Sequence changes in a minibinder designed against MmeI

The target was MmeI, a type IIL restriction-modification enzyme from Alphaproteobacteria, and the sequence used may represent a single domain. The site was a largely helical surface with a hydrophobic center and charged edges.

Target sequence: MITGNAAYDGGYLFFTTDEYRDLVRRYPAASAWFRRVAGTSEFNDGKVRWCLWIEDADLDNAKSIPEIADRIEGVLNYRRGGGEVAQTLVGRPHQFRYRHLADRHLILVPQVSAEDRPFLPVGFLDSRIVITHLAHVLYDGGLPSFALLSSKLHQIWVHTLAGRLGNGVRYSSNLCWNTFPVPTLTEKNKADLTRCAEDILLAREAHFPATIADLYDPDAMPDDLRAAHERNDEVLERIYIGRRFRNDTERLEKLFELYTRVTAGQGATKKQKAKATA

Starting binder, 73 residues: FEGYSLEELFEMLEKYLEDAERGDFGSEDEAEDLLRAIFQKLVVVKDSSAVYRFDDLFSRYLRVQERRRRRRR

Co-folded model of the target and the binder:
């Protein structure tokens, strides 16, 4: 898991939905140089933003459109006025600083989440969506990884070990997912977790157009979505200890026992294989 | 907790736990911040003996937090 793509563009590569629709109405071919954007705010609030996403081979064609040329010039001027990092980027004003993409799917993890949420909501998103640096990303993450990230086990690990930001938790890939202990998963375990992940996603969709913020409000979470998360936790906890955990103390004791085995020598290879295959 | 070594942070957590085990509970927020600071250094250092020491202290911490919750009920 890593941080999403920092643009370092001065805002010039981003379009509102109205700006995107207006440009594409006048220049239908321009849609080929745009992608949807998601960060923490877009995920939580169901907002749609767009960005320019231009390969070097398409630059001359994209710049034939005056509004796109003006945006690229804006990026160039912004970077020319910037510090050491910005100077390294003046040669490619049509592109983000970082350009990480998934081949299949990506999992978005919000950078900040309210501490009182019943679960930590994560996004399962199309590979064509560009994730900004205001979120964390597991590129080509499968549905078993989505189930693990959606679990109470992961949430209590995050709440105990991650830094604070106001009333919320500041998610860090290096302190959260990248340290989270996962046992070796069988093919049956992966199939069961895939079904759990699908049930969560379907339960979210059943409440369209409710946003993630609405669905994960502690006072307003729908019963079917809560039940899908609780079934996911039951399956996961049986994988970890053969039963349900009694409380968060027992969850943390087991998680840290597994962490110690992996990092102190015995389980390190198993942990890496399990995360790589999930 | 910036500027403290991992050993200094362990000693600080051990003192908090010793006091709490005698019924003298310190600041819960400071104990949580101390725990996070230790883990943050532990992840970077990758020292097996430090990981085992933290595992022991973490188990004691969880028992102290359980007793602290019982007293508030």
């Amino acid at each position: 898991m890593i941080t999403g793509n920092a643009a370092y563009d001065g805002g010039y590569l981003f379009f509102t939905t109205d700006e995107y629709r207006d440009l594409v109405r006048r220049y239908p071919a321009a849609s080929a140089w745009f992608r949807r954007v998601a960060g923490t705010s877009e995920f939580n609030d169901g907002k749609v933003r767009w960005c320019l996403w231009i390969e070097d081979a398409d630059l001359d064609n994209a710049k034939s459109i005056p509004e796109i040329a003006d945006r690229i010039e804006g990026v160039l001027n912004y970077r020319r006025g910037g510090g050491e990092v910005a100077q390294t980027l003046v040669g490619r004003p049509h592109q983000f600083r970082y350009r990480h993409l998934a081949d299949r799917h990506l999992i978005l993890v919000p950078q900040v989440s309210a501490e009182d949420r019943p679960f930590l909501p994560v996004g399962f998103l199309d590979s064509r969506i560009v994730i900004t640096h205001l979120a964390h990303v597991l590129y080509d993450g499968g549905l078993p990884s989505f189930a693990l990230l959606s679990s109470k086990l992961h949430q209590i690990w995050v709440h105990t070990l991650a830094g604070r930001l106001g009333n919320g938790v500041r998610y860090s890939s290096n302190l959260c997912w990248n340290t989270f202990p996962v046992p070796t998963l069988t093919e049956k375990n992966k199939a069961d977790l895939t079904r759990c992940a699908e049930d969560i996603l379907l339960a979210r969709e059943a409440h369209f157009p409710a946003t993630i913020a609405d669905l994960y409000d502690p006072d307003a979470m729908p019963d079917d979505l809560r039940a899908a998360h609780e079934r996911n936790d039951e399956v996961l906890e049986r994988i970890y200890i053969g039963r349900r955990f009694r409380n968060d103390t027992e969850r943390l004791e087991k998680l840290f026992e597994l962490y110690t085995r992996v990092t102190a020598g015995q389980g390190a290879t198993k942990k890496q294989k399990a995360k790589a295959t999930a | 907790f910036e500027g403290y070594s991992l050993e200094e942070l362990f000693e600080m957590l051990e003192k908090y736990l010793e006091d709490a085990e005698r019924g003298d509970f310190g600041s819960e927020d400071e104990a949580e911040d101390l725990l996070r600071a230790i883990f943050q250094k532990l992840v970077v250092v990758k020292d097996s003996s430090a990981v085992y020491r933290f595992d022991d202290l973490f188990s004691r911490y969880l028992r102290v937090q359980e007793r602290r919750r019982r007293r508030r009920r």

The binder met the site with its second and third helices. Helix 2 lay against target Leu161, Leu175 and Thr179 and a loop bearing Arg164, while helix 3 followed the target helix that carries Leu252, Phe256, Thr260 and Ala264. All structures and effects reported here were computed rather than measured. Each mutant was made from, and compared with, the best design so far, called the reference.

Changing valine 51 to tryptophan was predicted to make the binder bind far worse. Val51, in helix 3, had rested against target Thr260, and the mutant could not be placed reliably on the target. The bulky indole probably did not fit where the two helices approached each other.

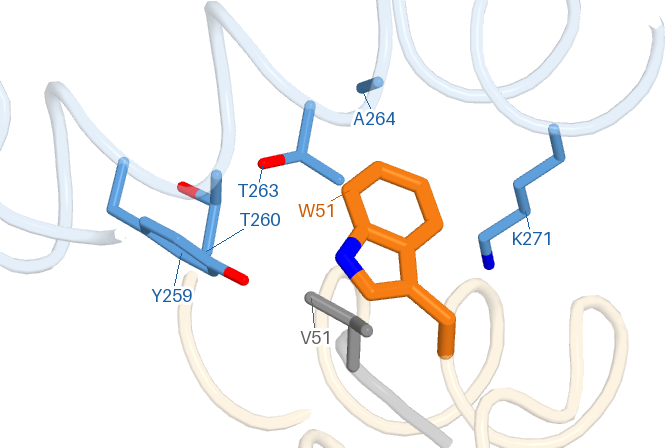
Valine 51 to tryptophan, with the old side chain in gray, the new one in orange and target residues, including Tyr259, Thr260 and Ala264, in blue. Each close-up shows one of several predicted models, with close polar atoms joined by dashes; the text follows the consensus of the predictions, so the two can differ.

Judged against the reference, a mutant combining aspartate 29 to isoleucine, phenylalanine 58 to alanine and valine 64 to alanine had a looser predicted hold. In helix 3, Phe58 had touched target Thr160, Leu252 and Phe256, whereas alanine reached only Phe256. Position 29 lost a marginal contact with target Arg164, and position 64 had no lasting contact in either form. Removing the ring was a plausible cause, although it was not tested alone.

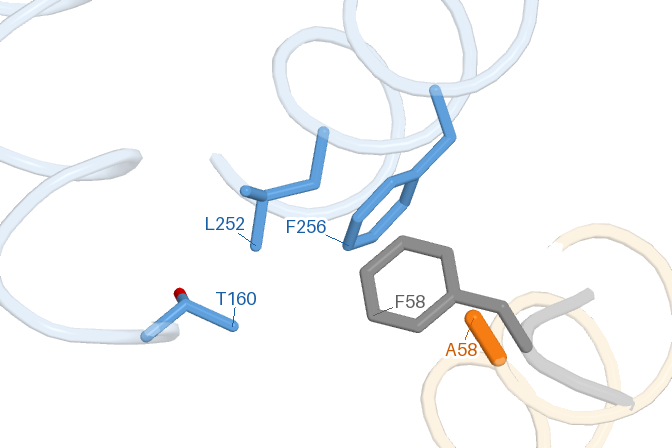
Phenylalanine 58 to alanine, beside target Thr160, Leu252 and Phe256.

Aspartate 29 to threonine, arginine 36 to tyrosine and phenylalanine 39 to tyrosine, all in helix 2, together came out far worse than the reference in the prediction. No dependable complex emerged. Arg36 had hydrogen-bonded to the target backbone at His159, Thr160 and Ala162, and Phe39 had sat among target Leu161, Leu175, Thr179, Phe256 and Tyr259. Losing those bonds or burying a hydroxyl in that largely nonpolar pocket could each have been costly.

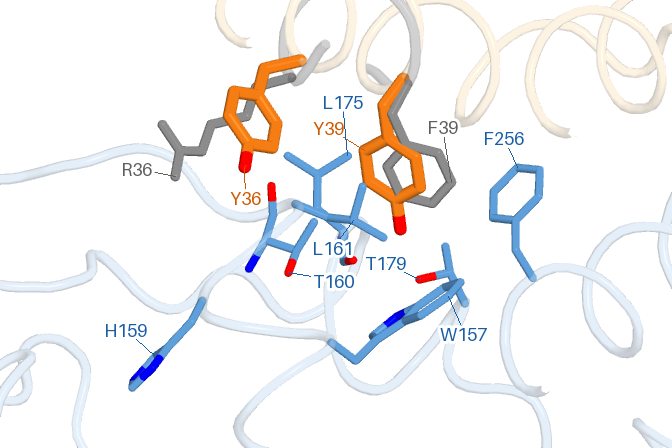
Arginine 36 to tyrosine and phenylalanine 39 to tyrosine, overlaid on the reference pose near target His159, Leu161, Leu175 and Phe256.

The combination of arginine 36 to lysine, serine 48 to leucine and phenylalanine 58 to alanine pointed to a large loss of predicted affinity. The binder's position became uncertain. Besides altering the contacts at 36 and 58, the changes removed the hydroxyl of Ser48, a residue that had hydrogen-bonded to the backbone of target Ala264. Their separate contributions could not be resolved from this mutant.

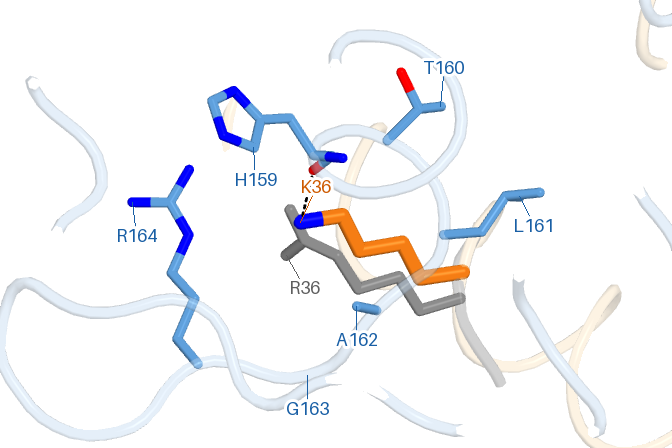
Arginine 36 to lysine, beside target residues His159 through Arg164.

With phenylalanine 39 changed to methionine, the mutant was expected to fall far short of the reference in binding. It adopted no well-defined position on the target. Methionine is hydrophobic but slender and flexible, so the pocket between target Leu161, Leu175 and Phe256 appeared to need the shape of the phenyl ring as well as its nonpolar character.

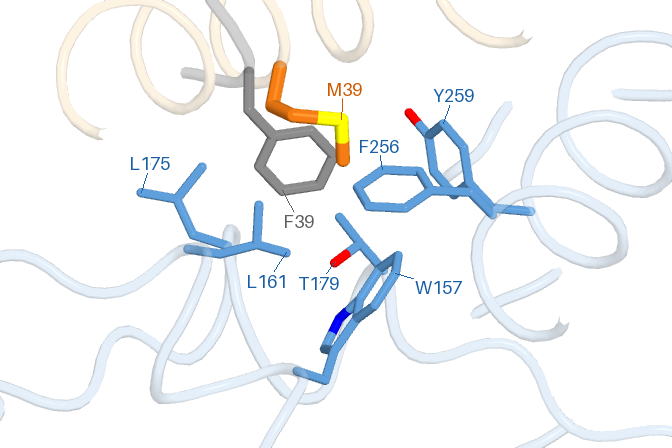
Phenylalanine 39 to methionine, among target Leu161, Leu175, Thr179, Phe256 and Tyr259.

Changing arginine 36 to lysine alone was predicted to make the binder bind better. Lysine kept the hydrogen bonds to the target backbone at His159 and Ala162, gave up the one to Thr160, and lay against Thr160, Leu161 and Ala162. It remained near the like charge of target Arg164, but binder Asp33 gained a salt bridge to that arginine. The smaller cationic group may have fitted the loop more easily. This mutant became the reference, and it suggested that the earlier triple mutant containing Lys36 had suffered from its other changes.

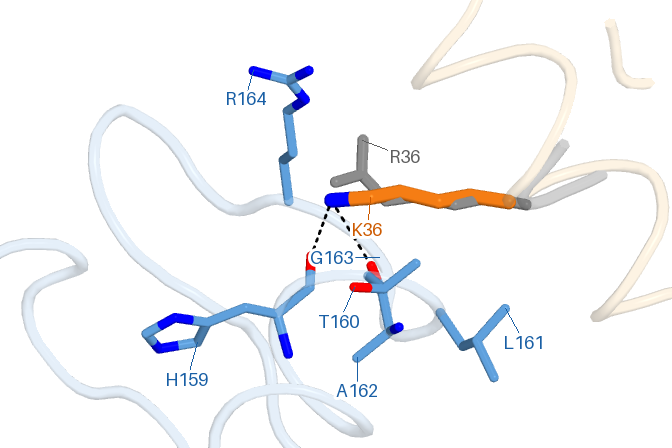
Arginine 36 to lysine, with target His159, Thr160, Ala162 and Arg164.

With phenylalanine 25 to tyrosine, aspartate 29 to leucine and glutamine 65 to arginine, the modelled hold was looser than that of the reference. Loop position 25 stayed out of steady contact, Arg65 grazed target Asp248, Thr249 and Leu252, and binder Glu66 gained a hydrogen bond to Thr249. However, Leu29 did not engage target Arg164, the Asp33 salt bridge disappeared, and Lys36 lost its bond to target His159. The losses around the target loop seemed to outweigh the gains in helix 3.

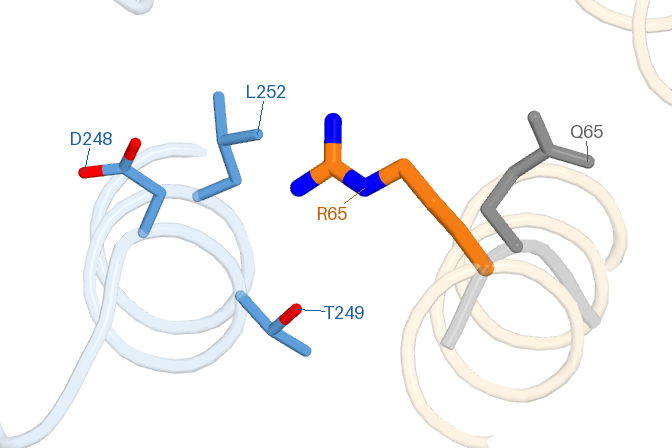
Glutamine 65 to arginine, near target Asp248, Thr249 and Leu252.

For glutamine 40 to phenylalanine, leucine 42 to asparagine and tyrosine 52 to leucine, the computed result was far worse than the reference. Gln40 had contacted target Leu175, Leu42 had brushed Phe256, and Tyr52 had covered Thr260 and Ala264. With no trustworthy complex to inspect, crowding at 40, a polar residue of low helix propensity at 42 and reduced coverage at 52 all remained possible explanations.

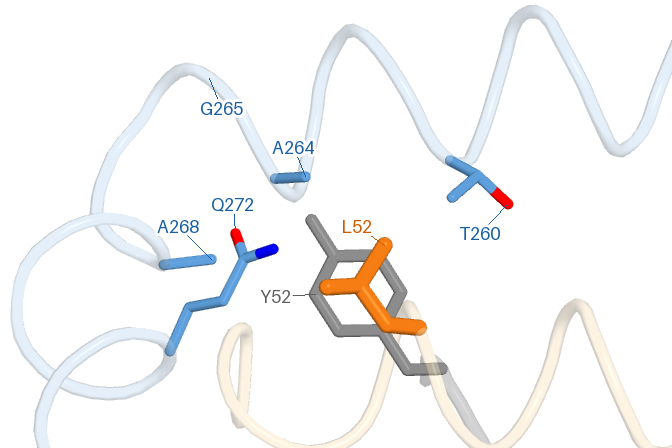
Tyrosine 52 to leucine, near target Thr260, Ala264 and Gly265.

Aspartate 29 to leucine, valine 51 to isoleucine and aspartate 55 to lysine together signalled a loss of predicted affinity. In helix 3, Ile51 added a contact with target Thr263 and Lys55 added one with Glu257. As in the previous Leu29 mutant, though, binder Asp33 parted from target Arg164, and Lys36 lost its bond to His159 and its packing against Ala162. The recurrence cast suspicion on Leu29 without isolating it.

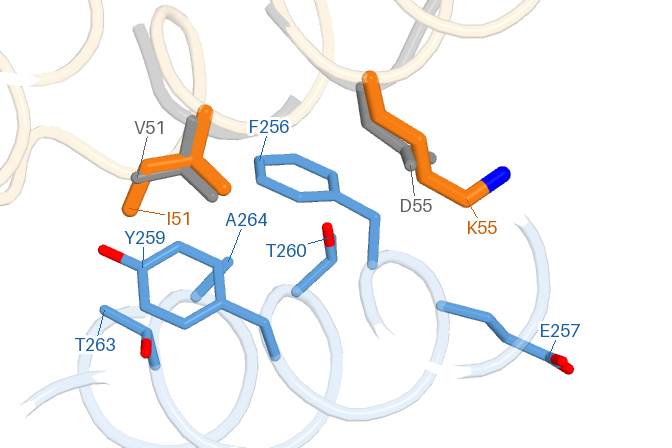
Valine 51 to isoleucine and aspartate 55 to lysine, facing target Phe256, Glu257, Thr260 and Thr263.

Given the change of glutamine 40 to glutamate, the mutant was expected to bind less well than the reference. Both side chains leaned on target Leu175 from helix 2, while binder Val51 lost contact with target Ala264. Because the two residues are nearly the same size, the likely cost was a negative charge beside a hydrophobic surface.

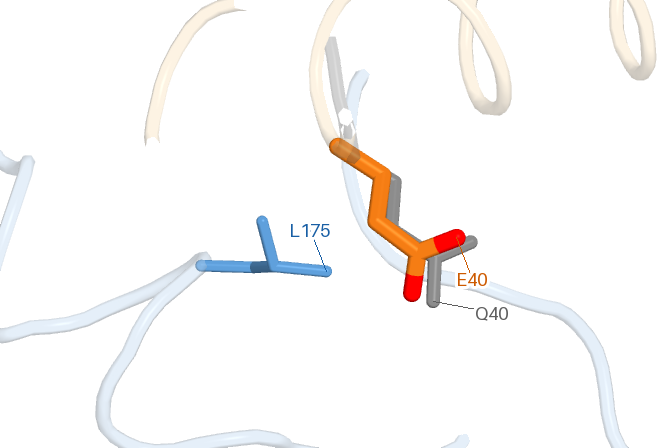
Glutamine 40 to glutamate, beside target Leu175.

Changing glutamate 32 to serine, aspartate 55 to lysine and glutamine 65 to arginine improved predicted binding. Ser32 gave up a salt bridge and only skimmed target Arg164, and Arg65 made glancing contact with target Thr160 and Leu252. Lys55 retained the contacts with target Phe256 and Thr260 and also reached Glu257. Binder Arg63 formed a salt bridge with target Glu253, which binder Leu62 no longer touched. A more positive helix 3 plausibly suited this acidic stretch, although no single change could be credited. All three were carried into the new reference.

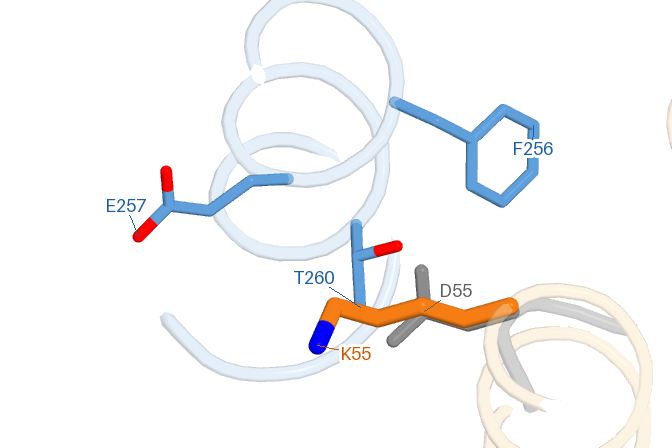
Aspartate 55 to lysine, facing target Phe256, Glu257 and Thr260.

A mutant bearing lysine 15 to phenylalanine, aspartate 29 to leucine and phenylalanine 54 to leucine had a far looser predicted hold than the reference. Position 15, in helix 1, made no steady target contact, and Leu54 still touched target Phe256. Asp29 formed a salt bridge with target Arg164 in this reference, and both that bridge and the one from Asp33 were lost, along with the Lys36 bond to target His159. Weaker anchoring at the loop and the missing ring at 54 may both have contributed.

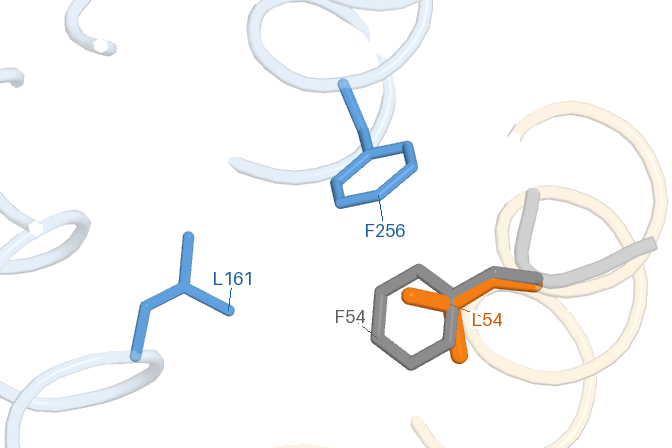
Phenylalanine 54 to leucine, near target Leu161 and Phe256.

Phenylalanine 54 to valine, phenylalanine 58 to tyrosine and glutamate 66 to serine were together computed to be far worse than the reference. The mutant had no reliable placement. Both phenylalanines had pressed against target Phe256, whereas Glu66 had only grazed target Asn247 and Thr249. A cavity at 54 or a buried hydroxyl at 58 therefore seemed likelier causes than the peripheral change.

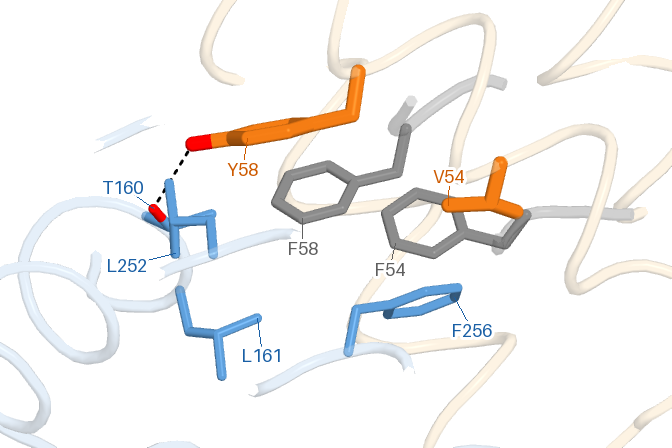
Phenylalanine 58 to tyrosine and phenylalanine 54 to valine, with target Thr160, Leu161, Leu252 and Phe256.

Combining phenylalanine 25 to tyrosine, valine 51 to isoleucine and phenylalanine 54 to leucine indicated a drop in modelled affinity. Tyr25 made no lasting contact, Ile51 kept target Thr260 but exchanged Tyr259 and Ala264 for Thr263, and Leu54 stayed on Phe256. The binder's Asp33 salt bridge and Lys36 bond to target His159 were lost even with Asp29 intact, suggesting that changes elsewhere could also disturb the loop contacts.

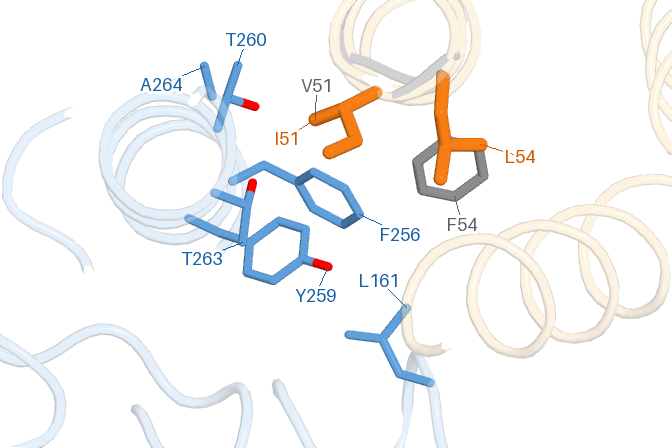
Valine 51 to isoleucine and phenylalanine 54 to leucine, near target Phe256, Tyr259, Thr260 and Thr263.

Given tyrosine 52 to phenylalanine, phenylalanine 54 to aspartate and glutamate 66 to lysine, binding was expected to fall far below that of the reference. The bound arrangement was uncertain. A carboxylate in place of the ring that had met target Phe256 was the most obvious chemical mismatch, but effects from the lost Tyr52 hydroxyl and the charge reversal at 66 could not be excluded.

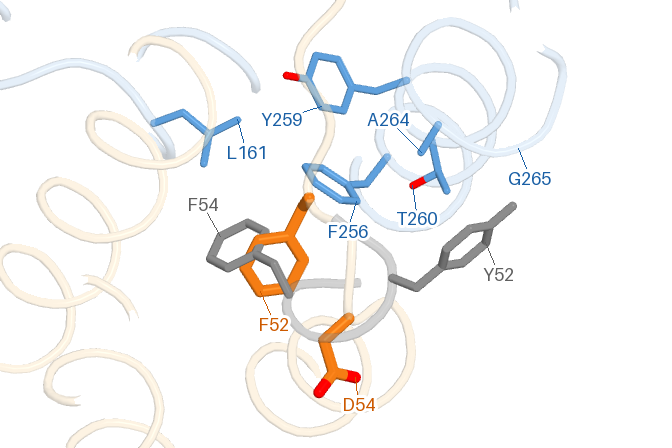
Tyrosine 52 to phenylalanine and phenylalanine 54 to aspartate, overlaid on the reference pose near target Phe256, Thr260 and Ala264.

Changing phenylalanine 54 to tryptophan made predicted binding far worse. Tryptophan still met target Phe256, and binder Leu62 regained target Glu253, but Lys55 lost target Phe256 and Glu257, and Lys36 lost its bond to His159. Aromatic character was apparently insufficient, and the larger ring may have shifted the neighboring contacts.

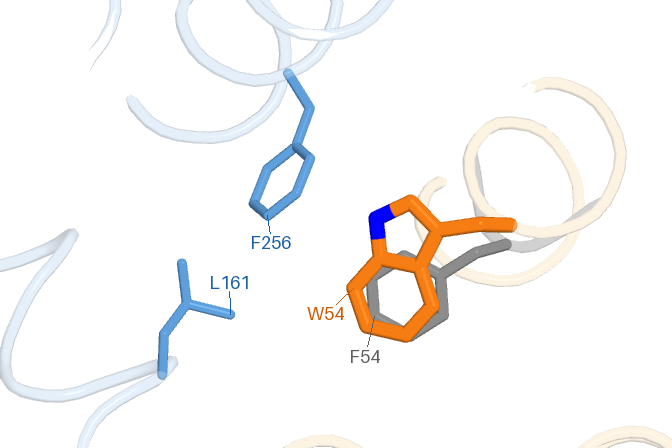
Phenylalanine 54 to tryptophan, near target Leu161 and Phe256.

The best design carried glutamate 32 to serine, arginine 36 to lysine, aspartate 55 to lysine and glutamine 65 to arginine. Its interface was modelled with confidence, and it was predicted to bind far better than the starting binder.

Final sequence: FEGYSLEELFEMLEKYLEDAERGDFGSEDEASDLLKAIFQKLVVVKDSSAVYRFKDLFSRYLRVRERRRRRRR

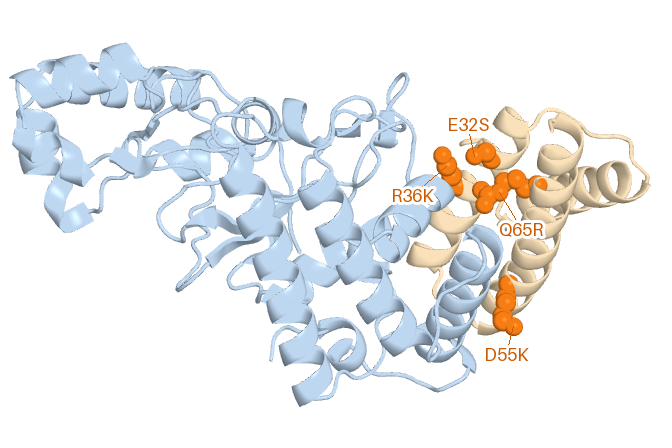
The whole final complex, with the target in pale blue, the binder in pale orange and side chains that differ from the start as orange spheres.

Overall, the predictions favored a closely fitted hydrophobic center, with binder Phe39 in the pocket lined by target Leu161, Leu175 and Tyr259, and binder Phe54 and Phe58 against target Phe256. Around it they favored a small Val51 and an aromatic Tyr52 at target Thr260, and a neutral Gln40 beside the unvaried Val43 at target Leu175. At the edges they favored Lys36 bonded to the target backbone, Asp29 and Asp33 paired with target Arg164, and Lys55 and Arg63 facing target Glu257 and Glu253. Single changes argued against methionine at 39, glutamate at 40 and tryptophan at 51 or 54. Replacing binder Asp29, Tyr52 or Phe58 was also disfavored, although that evidence came only from combined changes.